User: Which surface of this acylphosphatase does the nanobody cover?
Target: METHTYHIRGKVQNVMFRQTLIRAALNRGLRGGATNEKPDKHLVSLTLSGQKNKIDEIINFLKSGQSLNSWHAQAQSVNELPNVIPIEQHQVTTDNVDQFHWNPSVQFYLN
Starting binder: DVQLVESGGGLVQPGGSLRLSCAASESLSSISAVAWYRQGPGEQRELVAVIFRRGTTKYADSVKGRFTISRDNAKNMVYLLMSNLRPEDTAVYYCNRFGGVPWGQGTQVTVSS

Predicted starting complex, target first:
Amino acid sequence: METHTYHIRGKVQNVMFRQTLIRAALNRGLRGGATNEKPDKHLVSLTLSGQKNKIDEIINFLKSGQSLNSWHAQAQSVNELPNVIPIEQHQVTTDNVDQFHWNPSVQFYLN
Amino acid sequence: DVQLVESGGGLVQPGGSLRLSCAASESLSSISAVAWYRQGPGEQRELVAVIFRRGTTKYADSVKGRFTISRDNAKNMVYLLMSNLRPEDTAVYYCNRFGGVPWGQGTQVTVSS
Repeated sequence: METHTYHIRGKVQNVMFRQTLIRAALNRGLRGGATNEKPDKHLVSLTLSGQKNKIDEIINFLKSGQSLNSWHAQAQSVNELPNVIPIEQHQVTTDNVDQFHWNPSVQFYLN
Repeated sequence: DVQLVESGGGLVQPGGSLRLSCAASESLSSISAVAWYRQGPGEQRELVAVIFRRGTTKYADSVKGRFTISRDNAKNMVYLLMSNLRPEDTAVYYCNRFGGVPWGQGTQVTVSS
């Protein structure tokens, strides 16, 4: 079991980026949290906790530059932080993601 | 991963009811959300209902009050109970992970007198 925090830059706000990542984490048996970092509209922090190979699936997808969803959510850079942001400090988490509104026509490419 | 297979479609008269079934090949607990979609003749596929792992449900406005999505974790089944059916509910219905592609073959529901 490992816990890592990353800064992700790109088209990451207002495109269901946090929700897409956290739902993908749930599908992999991970815990996680993601936060839009104000005032930077292009920065999200992400904490993932669980099996390394499952964390790497998500991180490698992000590093590939592929769109995460049909709203064109996309990472341009991923940088691991030296310190972990605890999951409970994040805005969207594996515990609360179902409470967020979903666009009914969205398709998830990272699922 | 988990495969989802639809069944239960058929021909029904307006005002009738029908229950669609969605069978999962593995545990539903590994799927964060399951959705029913439909595609009518000449129409784009649309979301009908979604059920999240923790039980929250959401519905398209066109089916609120008439359709109920539910899950049975012991049987690895998701259901769509359709009541007070109308001709405009005629469509192929698909069960899939919420937001997922590709889709299966679907199950045909036809509402006609």

Model: It covers a helical patch around the target's Arg23, Leu26 and Asn27, plus the largely looped stretch from Asp95 to the C-terminus. Numbering is sequential along each chain, not an antibody scheme. All structures and binding effects here are computed, not measured.

User: The start is our working design. The binder's Ser30 in CDR1 grazes the target's Asn27, and its Gly100 in CDR3 grazes Asn111. Does S30L/G100Q enhance affinity?

Model: No, predicted affinity is greatly diminished, and no reliable pose emerges. Both edits add bulk, which may crowd the loops.

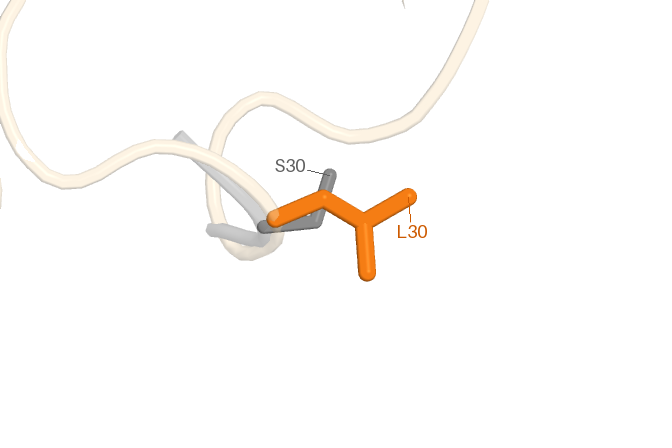
S30L overlaid on the earlier pose, with no target residue near enough to draw; close-ups show old side chains gray, new ones orange and target residues blue. The close-ups each come from a single predicted structure, whose polar contacts are dashed; the description keeps to bonds found in a majority of the models.

User: Which way does S30Q/K58Q shift affinity? Lys58 in CDR2 brushes the target's Phe100, His101 and Trp102.

Model: Sharply downward, in the prediction, with no dependable pose. Enlarging position 30 or losing lysine's charge could be responsible.

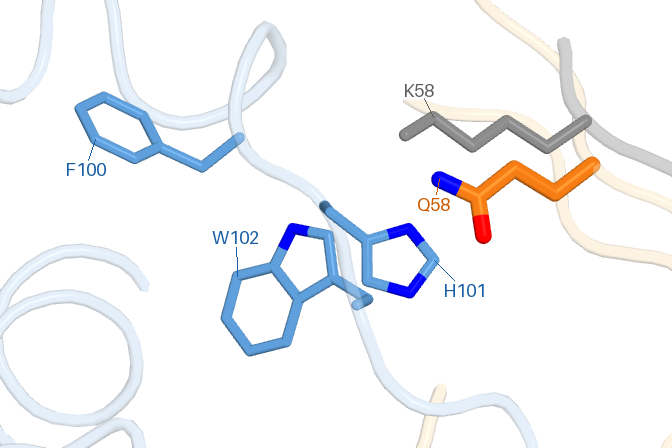
K58Q beside the target's Phe100, His101 and Trp102.

User: Thr56 in CDR2 skims the target's Asp98, and Gly100 its Asn111. Where does T56D/G100A stand?

Model: Far behind the working design in predicted binding, without a settled pose. The new aspartate might repel the target's Asp98, or the loop may need glycine's flexibility.

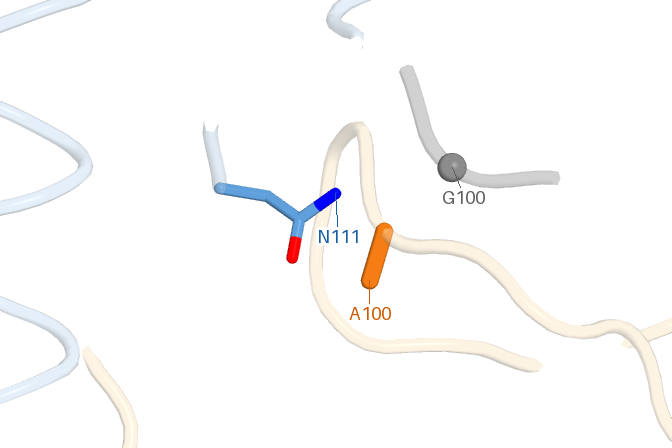
G100A near the target's Asn111.

User: Is binding impaired by S30G/F98M? Ser30 grazes the target's Asn27, while Phe98 in CDR3 rests against its Trp102 and Phe108.

Model: Not at all; predicted binding is enhanced, and this mutant becomes the working design. Gly30 still grazes Asn27. Met98 keeps both aromatic partners and reaches the target's Arg23. The binder's Val50 now meets Trp102, and its Lys58 hydrogen-bonds to the target's Asp98 backbone. Flexible methionine may fit better than a rigid ring, though glycine could also contribute.

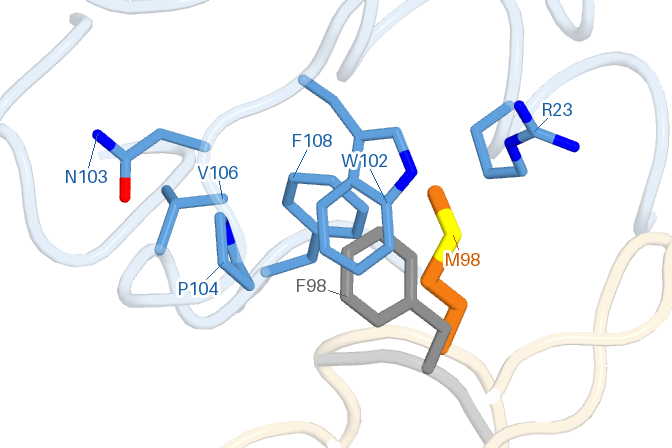
F98M among the target's Arg23, Trp102, Pro104 and Phe108.

User: In CDR3, Arg97 lightly touches the target's Asn27 and Asn111, and Gly99 makes a backbone-to-backbone hydrogen bond with its Phe108. Does R97S/G99H enhance affinity?

Model: No, predicted affinity is much diminished, with no credible pose. Histidine may obstruct that close backbone approach, while serine lacks arginine's reach.

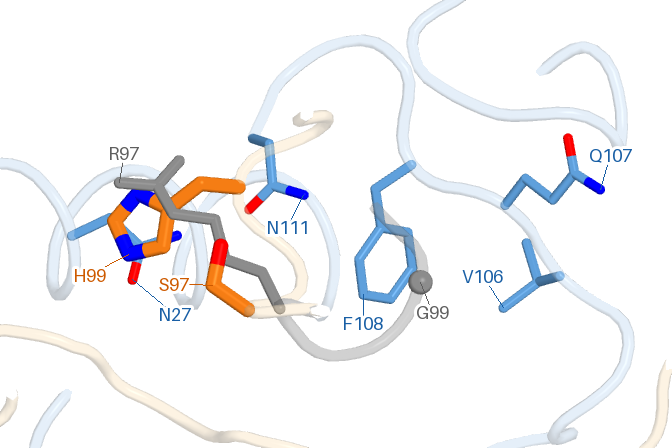
R97S/G99H overlaid on the earlier pose, near the target's Asn27, Phe108 and Asn111.

User: Predict the direction for G30I/G99S. These glycines border the target's Asn27 and bond to its Phe108, respectively.

Model: Steeply downward; affinity likely drops, and the pose is unresolved. Either site may lack room for the new side chain.

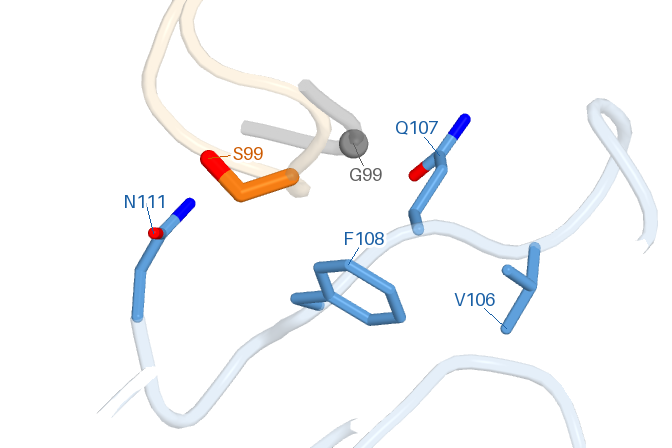
G99S overlaid on the earlier pose, near the target's Gln107 and Phe108.

User: Arg53 in CDR2 just reaches the target's Leu26, and Gly99 bonds to its Phe108. Where does R53L/G99L stand?

Model: Far behind in the modelling, which finds no trustworthy pose. Leucine at 99 plausibly disrupts the backbone pairing, though the other edit isn't cleared.

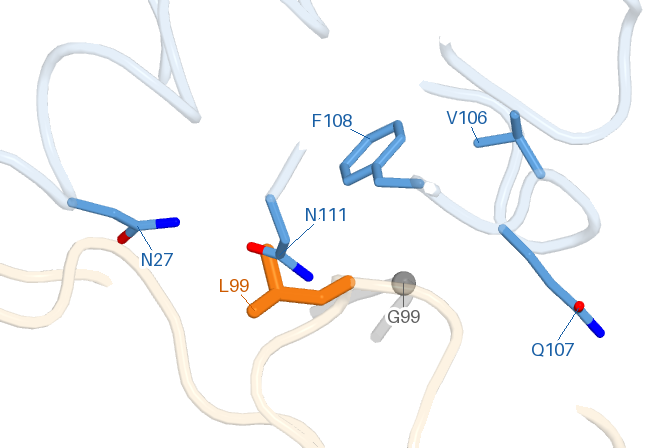
G99L overlaid on the earlier pose, near the target's Val106, Gln107 and Phe108.

User: Is binding impaired by R97G/G100T? Both old residues brush the target's Asn111, and Arg97 also its Asn27.

Model: Yes, severely, as predicted, with no convincing pose. Removing one long side chain and adding a branched one may reshape CDR3.

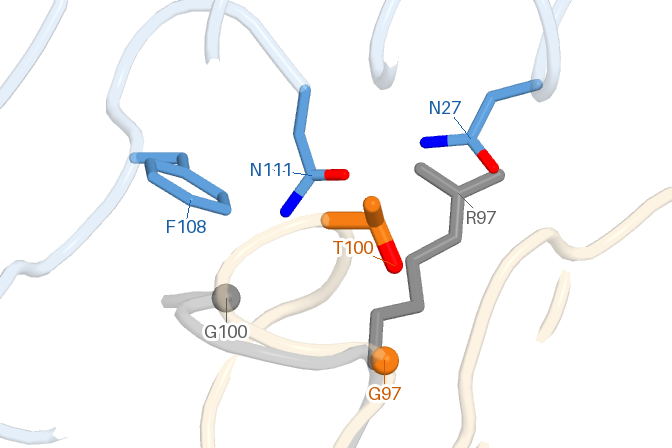
R97G/G100T overlaid on the earlier pose, near the target's Asn27, Phe108 and Asn111.

User: Neither Ala35 in CDR1 nor Thr56 now has a steady target contact. Does A35V/T56I enhance affinity?

Model: Yes, predicted affinity is enhanced, and both edits join the working design. Val35 packs against the target's Trp102, while Ile56 skims its Asp98. The binder's Tyr37 gains packing and a backbone hydrogen bond with Pro104, and its Arg97 settles against Asn111, although its Lys58 loses a bond to the target's Phe100 backbone. Valine plausibly fills space beside the tryptophan, but its share isn't isolated.

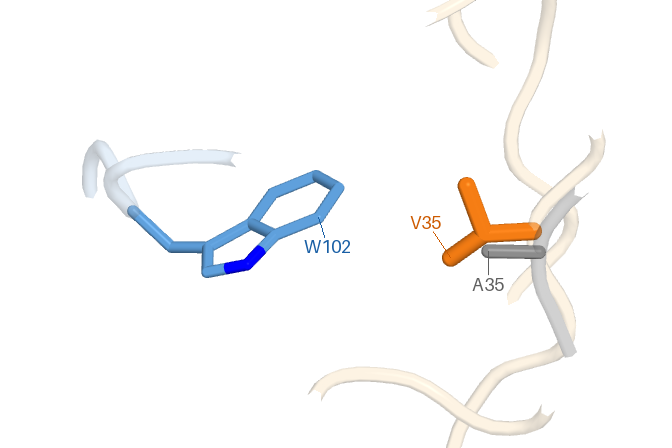
A35V beside the target's Trp102.

User: In CDR1, Gly30 grazes the target's Asn27, and Ala33 its Arg23. Which way does G30Q/A33V move affinity?

Model: Downward; a large drop is expected, and no clear pose forms. CDR1 may sit too near the helix for larger residues here.

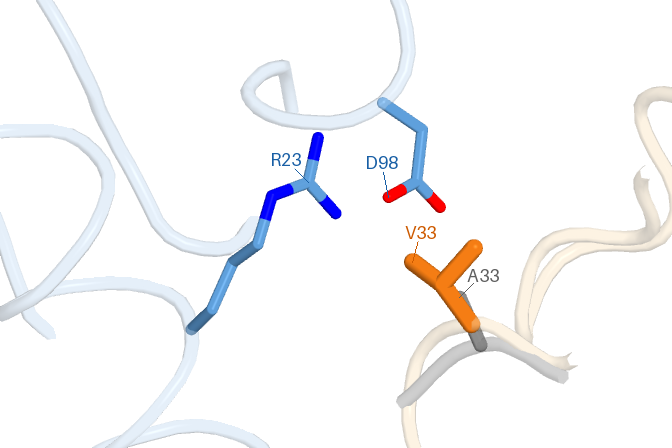
A33V near the target's Arg23 and Asp98.

User: Ser32 in CDR1 lies against the target's Leu26 and hydrogen-bonds to its Asn27; Val50 in CDR2 contacts its Trp102. Where does S32E/V50L stand?

Model: Far behind in predicted binding. The pose shifts: Glu32 forms a salt bridge with the target's Arg23, touches Phe108 and still bonds to Asn27, but Leu50 has no steady contact. The binder's Val35 loses Trp102, and its Tyr37 loses Pro104. The salt bridge and other new contacts apparently cannot repay that lost packing.

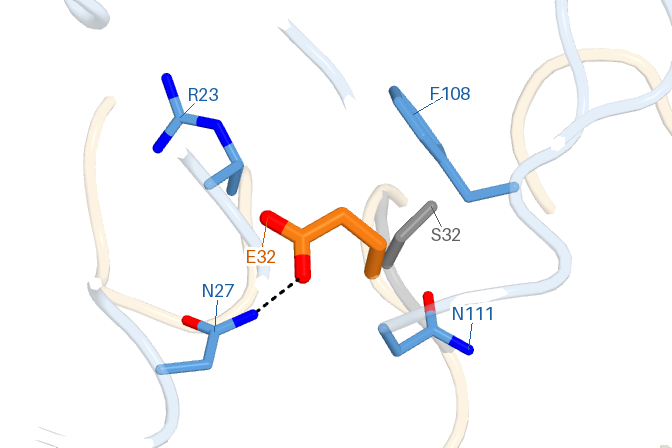
S32E with the old binder overlaid on the new pose, near the target's Arg23, Asn27 and Phe108.

User: Is binding impaired by G99R/V101N? Gly99 bonds to the target's Phe108, and Val101 in CDR3 leans on its Gln107.

Model: Yes, heavily, by prediction, with no reliable pose. Arginine may crowd the backbone pairing, and asparagine gives up valine's nonpolar surface.

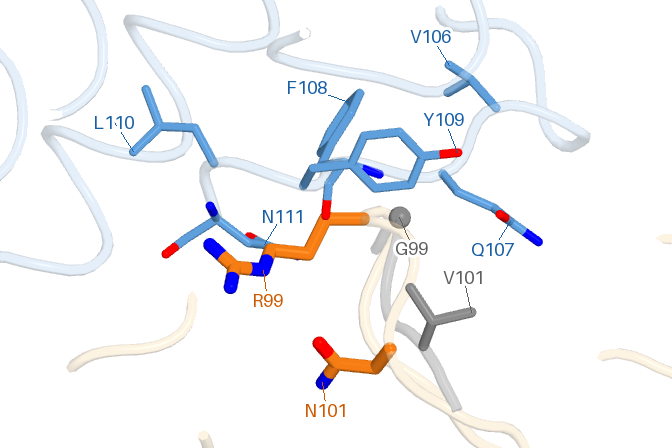
G99R/V101N overlaid on the earlier pose, along the target's Val106 to Asn111.

User: Ala33 brushes the target's Arg23, and Arg53 now hydrogen-bonds to its Leu26 backbone. Does A33S/R53G enhance affinity?

Model: No, predicted affinity is diminished. Ser33 only skims the target's Arg23 and Asp98, and Gly53 makes no steady contact. The binder's Phe52 loses Arg23, and its Met98 loses a backbone bond to Asn111. Glycine may loosen CDR2, or serine may suit its site poorly.

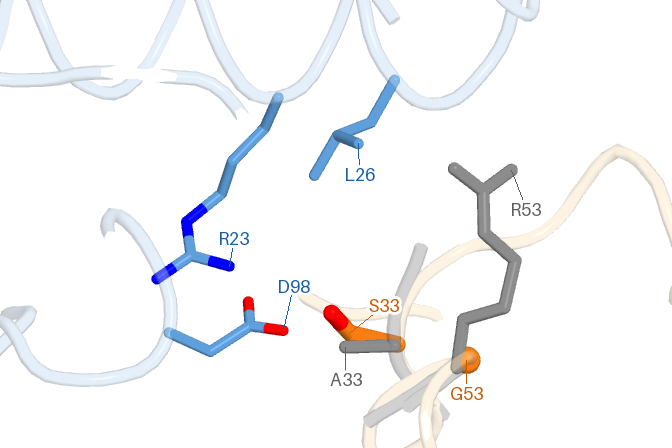
A33S/R53G near the target's Arg23, Leu26 and Asp98.

User: Predict the direction for F52Y/R53V. Phe52 in CDR2 packs against the target's Arg23 and Asp98, and Arg53 bonds to its Leu26.

Model: Strongly downward; affinity likely drops, with no dependable pose. Tyrosine's hydroxyl may not fit, but the contacts don't settle the cause.

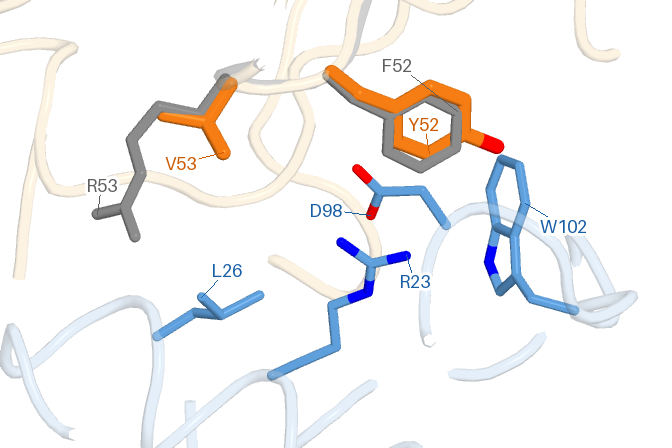
F52Y/R53V overlaid on the earlier pose, near the target's Arg23, Leu26 and Asp98.

User: Where does R53I/R54K stand? Arg53 bonds to the target's Leu26, and Arg54 in CDR2 makes a salt bridge and a backbone hydrogen bond with its Asp95.

Model: Ahead in predicted binding, so this becomes the working design. Ile53 has no steady contact, suggesting the Leu26 bond is dispensable. Lys54 keeps the salt bridge and bonds to the target's Thr94 backbone instead. The binder's Ser32 regains a hydrogen bond to Arg23, while its Met98 loses Arg23 and Asn111. Lysine may fit this acidic spot better, though these trades don't clearly explain the gain.

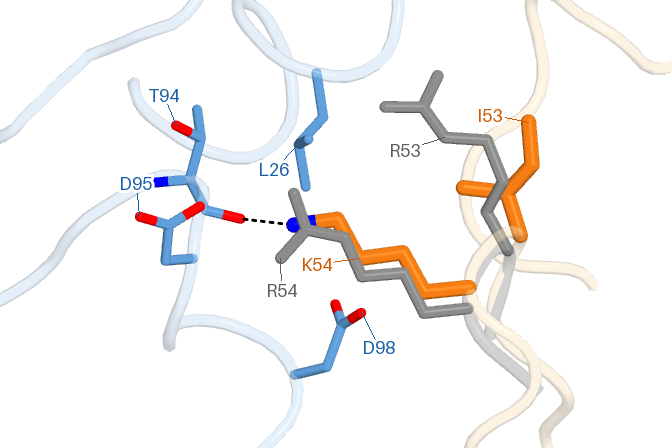
R53I/R54K near the target's Leu26, Thr94, Asp95 and Asp98.

User: Is binding impaired by R97L/G99A? Arg97 now rests on the target's Asn111, and Gly99 still bonds to its Phe108.

Model: Yes, predicted binding is badly impaired, without a settled pose. Even a methyl may be too much at 99, or leucine may suit the polar Asn111 poorly.

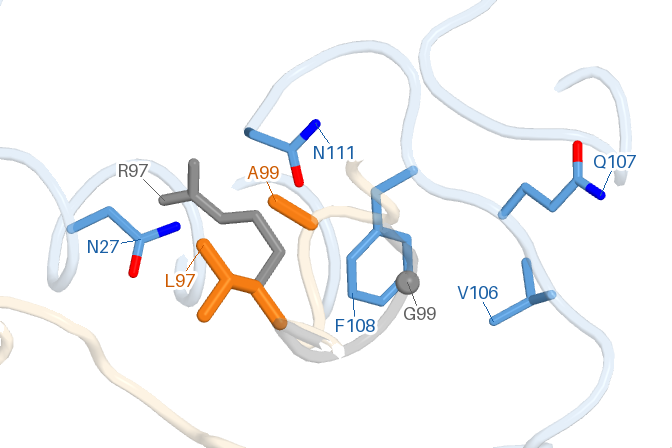
R97L/G99A overlaid on the earlier pose, near the target's Asn27, Phe108 and Asn111.

User: Does A33V/G99E enhance affinity? Ala33 grazes the target's Arg23, and Gly99 pairs with its Phe108.

Model: No, computed affinity is greatly diminished, with no credible pose. Both edits enlarge small residues, so crowding is plausible.

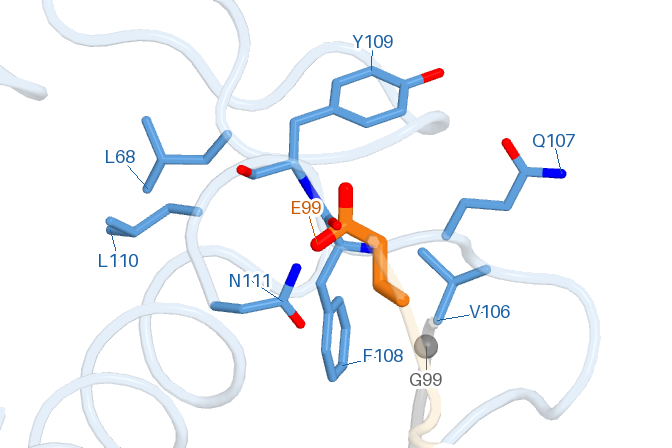
G99E overlaid on the earlier pose, near the target's Leu68 and Val106 to Asn111.

User: Which way does F52I/G99E shift affinity? Phe52 contacts the target's Arg23 and Asp98, and Gly99 its Phe108.

Model: Far downward in the prediction, with the pose unresolved. Isoleucine lacks a flat ring to lay against Arg23, and glutamate may disturb the backbone pairing.

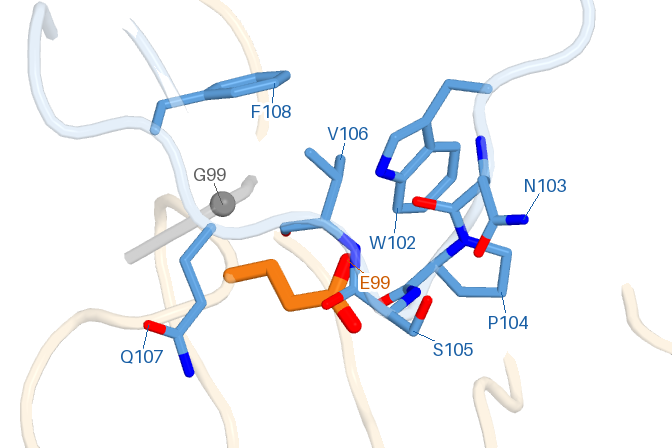
G99E overlaid on the earlier pose, along the target's Trp102 to Phe108.

User: Which design comes out best?

Model: The one carrying S30G/A35V/R53I/R54K/T56I/F98M. Its predicted binding is far better than the start's, with moderate confidence in the interface.
Final binder: DVQLVESGGGLVQPGGSLRLSCAASESLSGISAVVWYRQGPGEQRELVAVIFIKGITKYADSVKGRFTISRDNAKNMVYLLMSNLRPEDTAVYYCNRMGGVPWGQGTQVTVSS

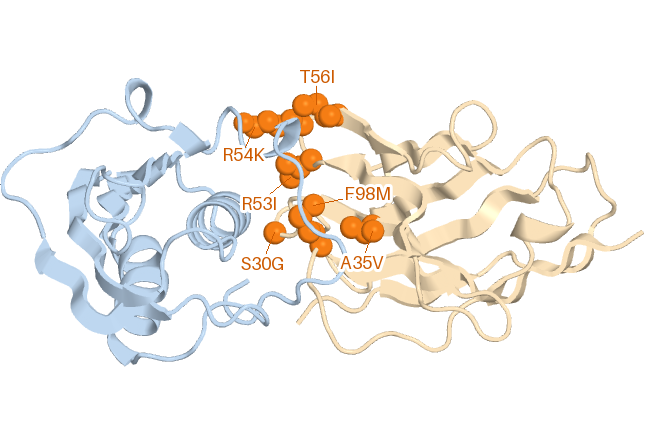
The final complex, with the target pale blue, the binder pale orange and side chains that differ from the start as orange spheres.

User: What does this target want from a binder?

Model: The predictions favor nonpolar packing around the target's Trp102, Pro104 and Phe108, supplied by the binder's Val35, Leu47, Val50 and Met98, with Tyr37 bonding to the Pro104 backbone. At the helix, they favor a small hydrogen-bonding Ser32 against the target's Arg23 and Asn27, and an aromatic Phe52 against its Arg23 and Asp98. The binder's Lys54 offers positive charge to Asp95, and its Lys58 bonds to the target's backbone at Asp98 and Phe100. In CDR3, Gly99 pairs with the target's Phe108 backbone, flanked by Arg97 on Asn111 and Val101 on Gln107.

They disfavor replacing the binder's Arg97, Gly99, Gly100 or Phe52, adding bulk at 30 or 33, and gaining a salt bridge at the cost of the packing. Every mutant pairs its edits, so these single-position preferences remain inferences.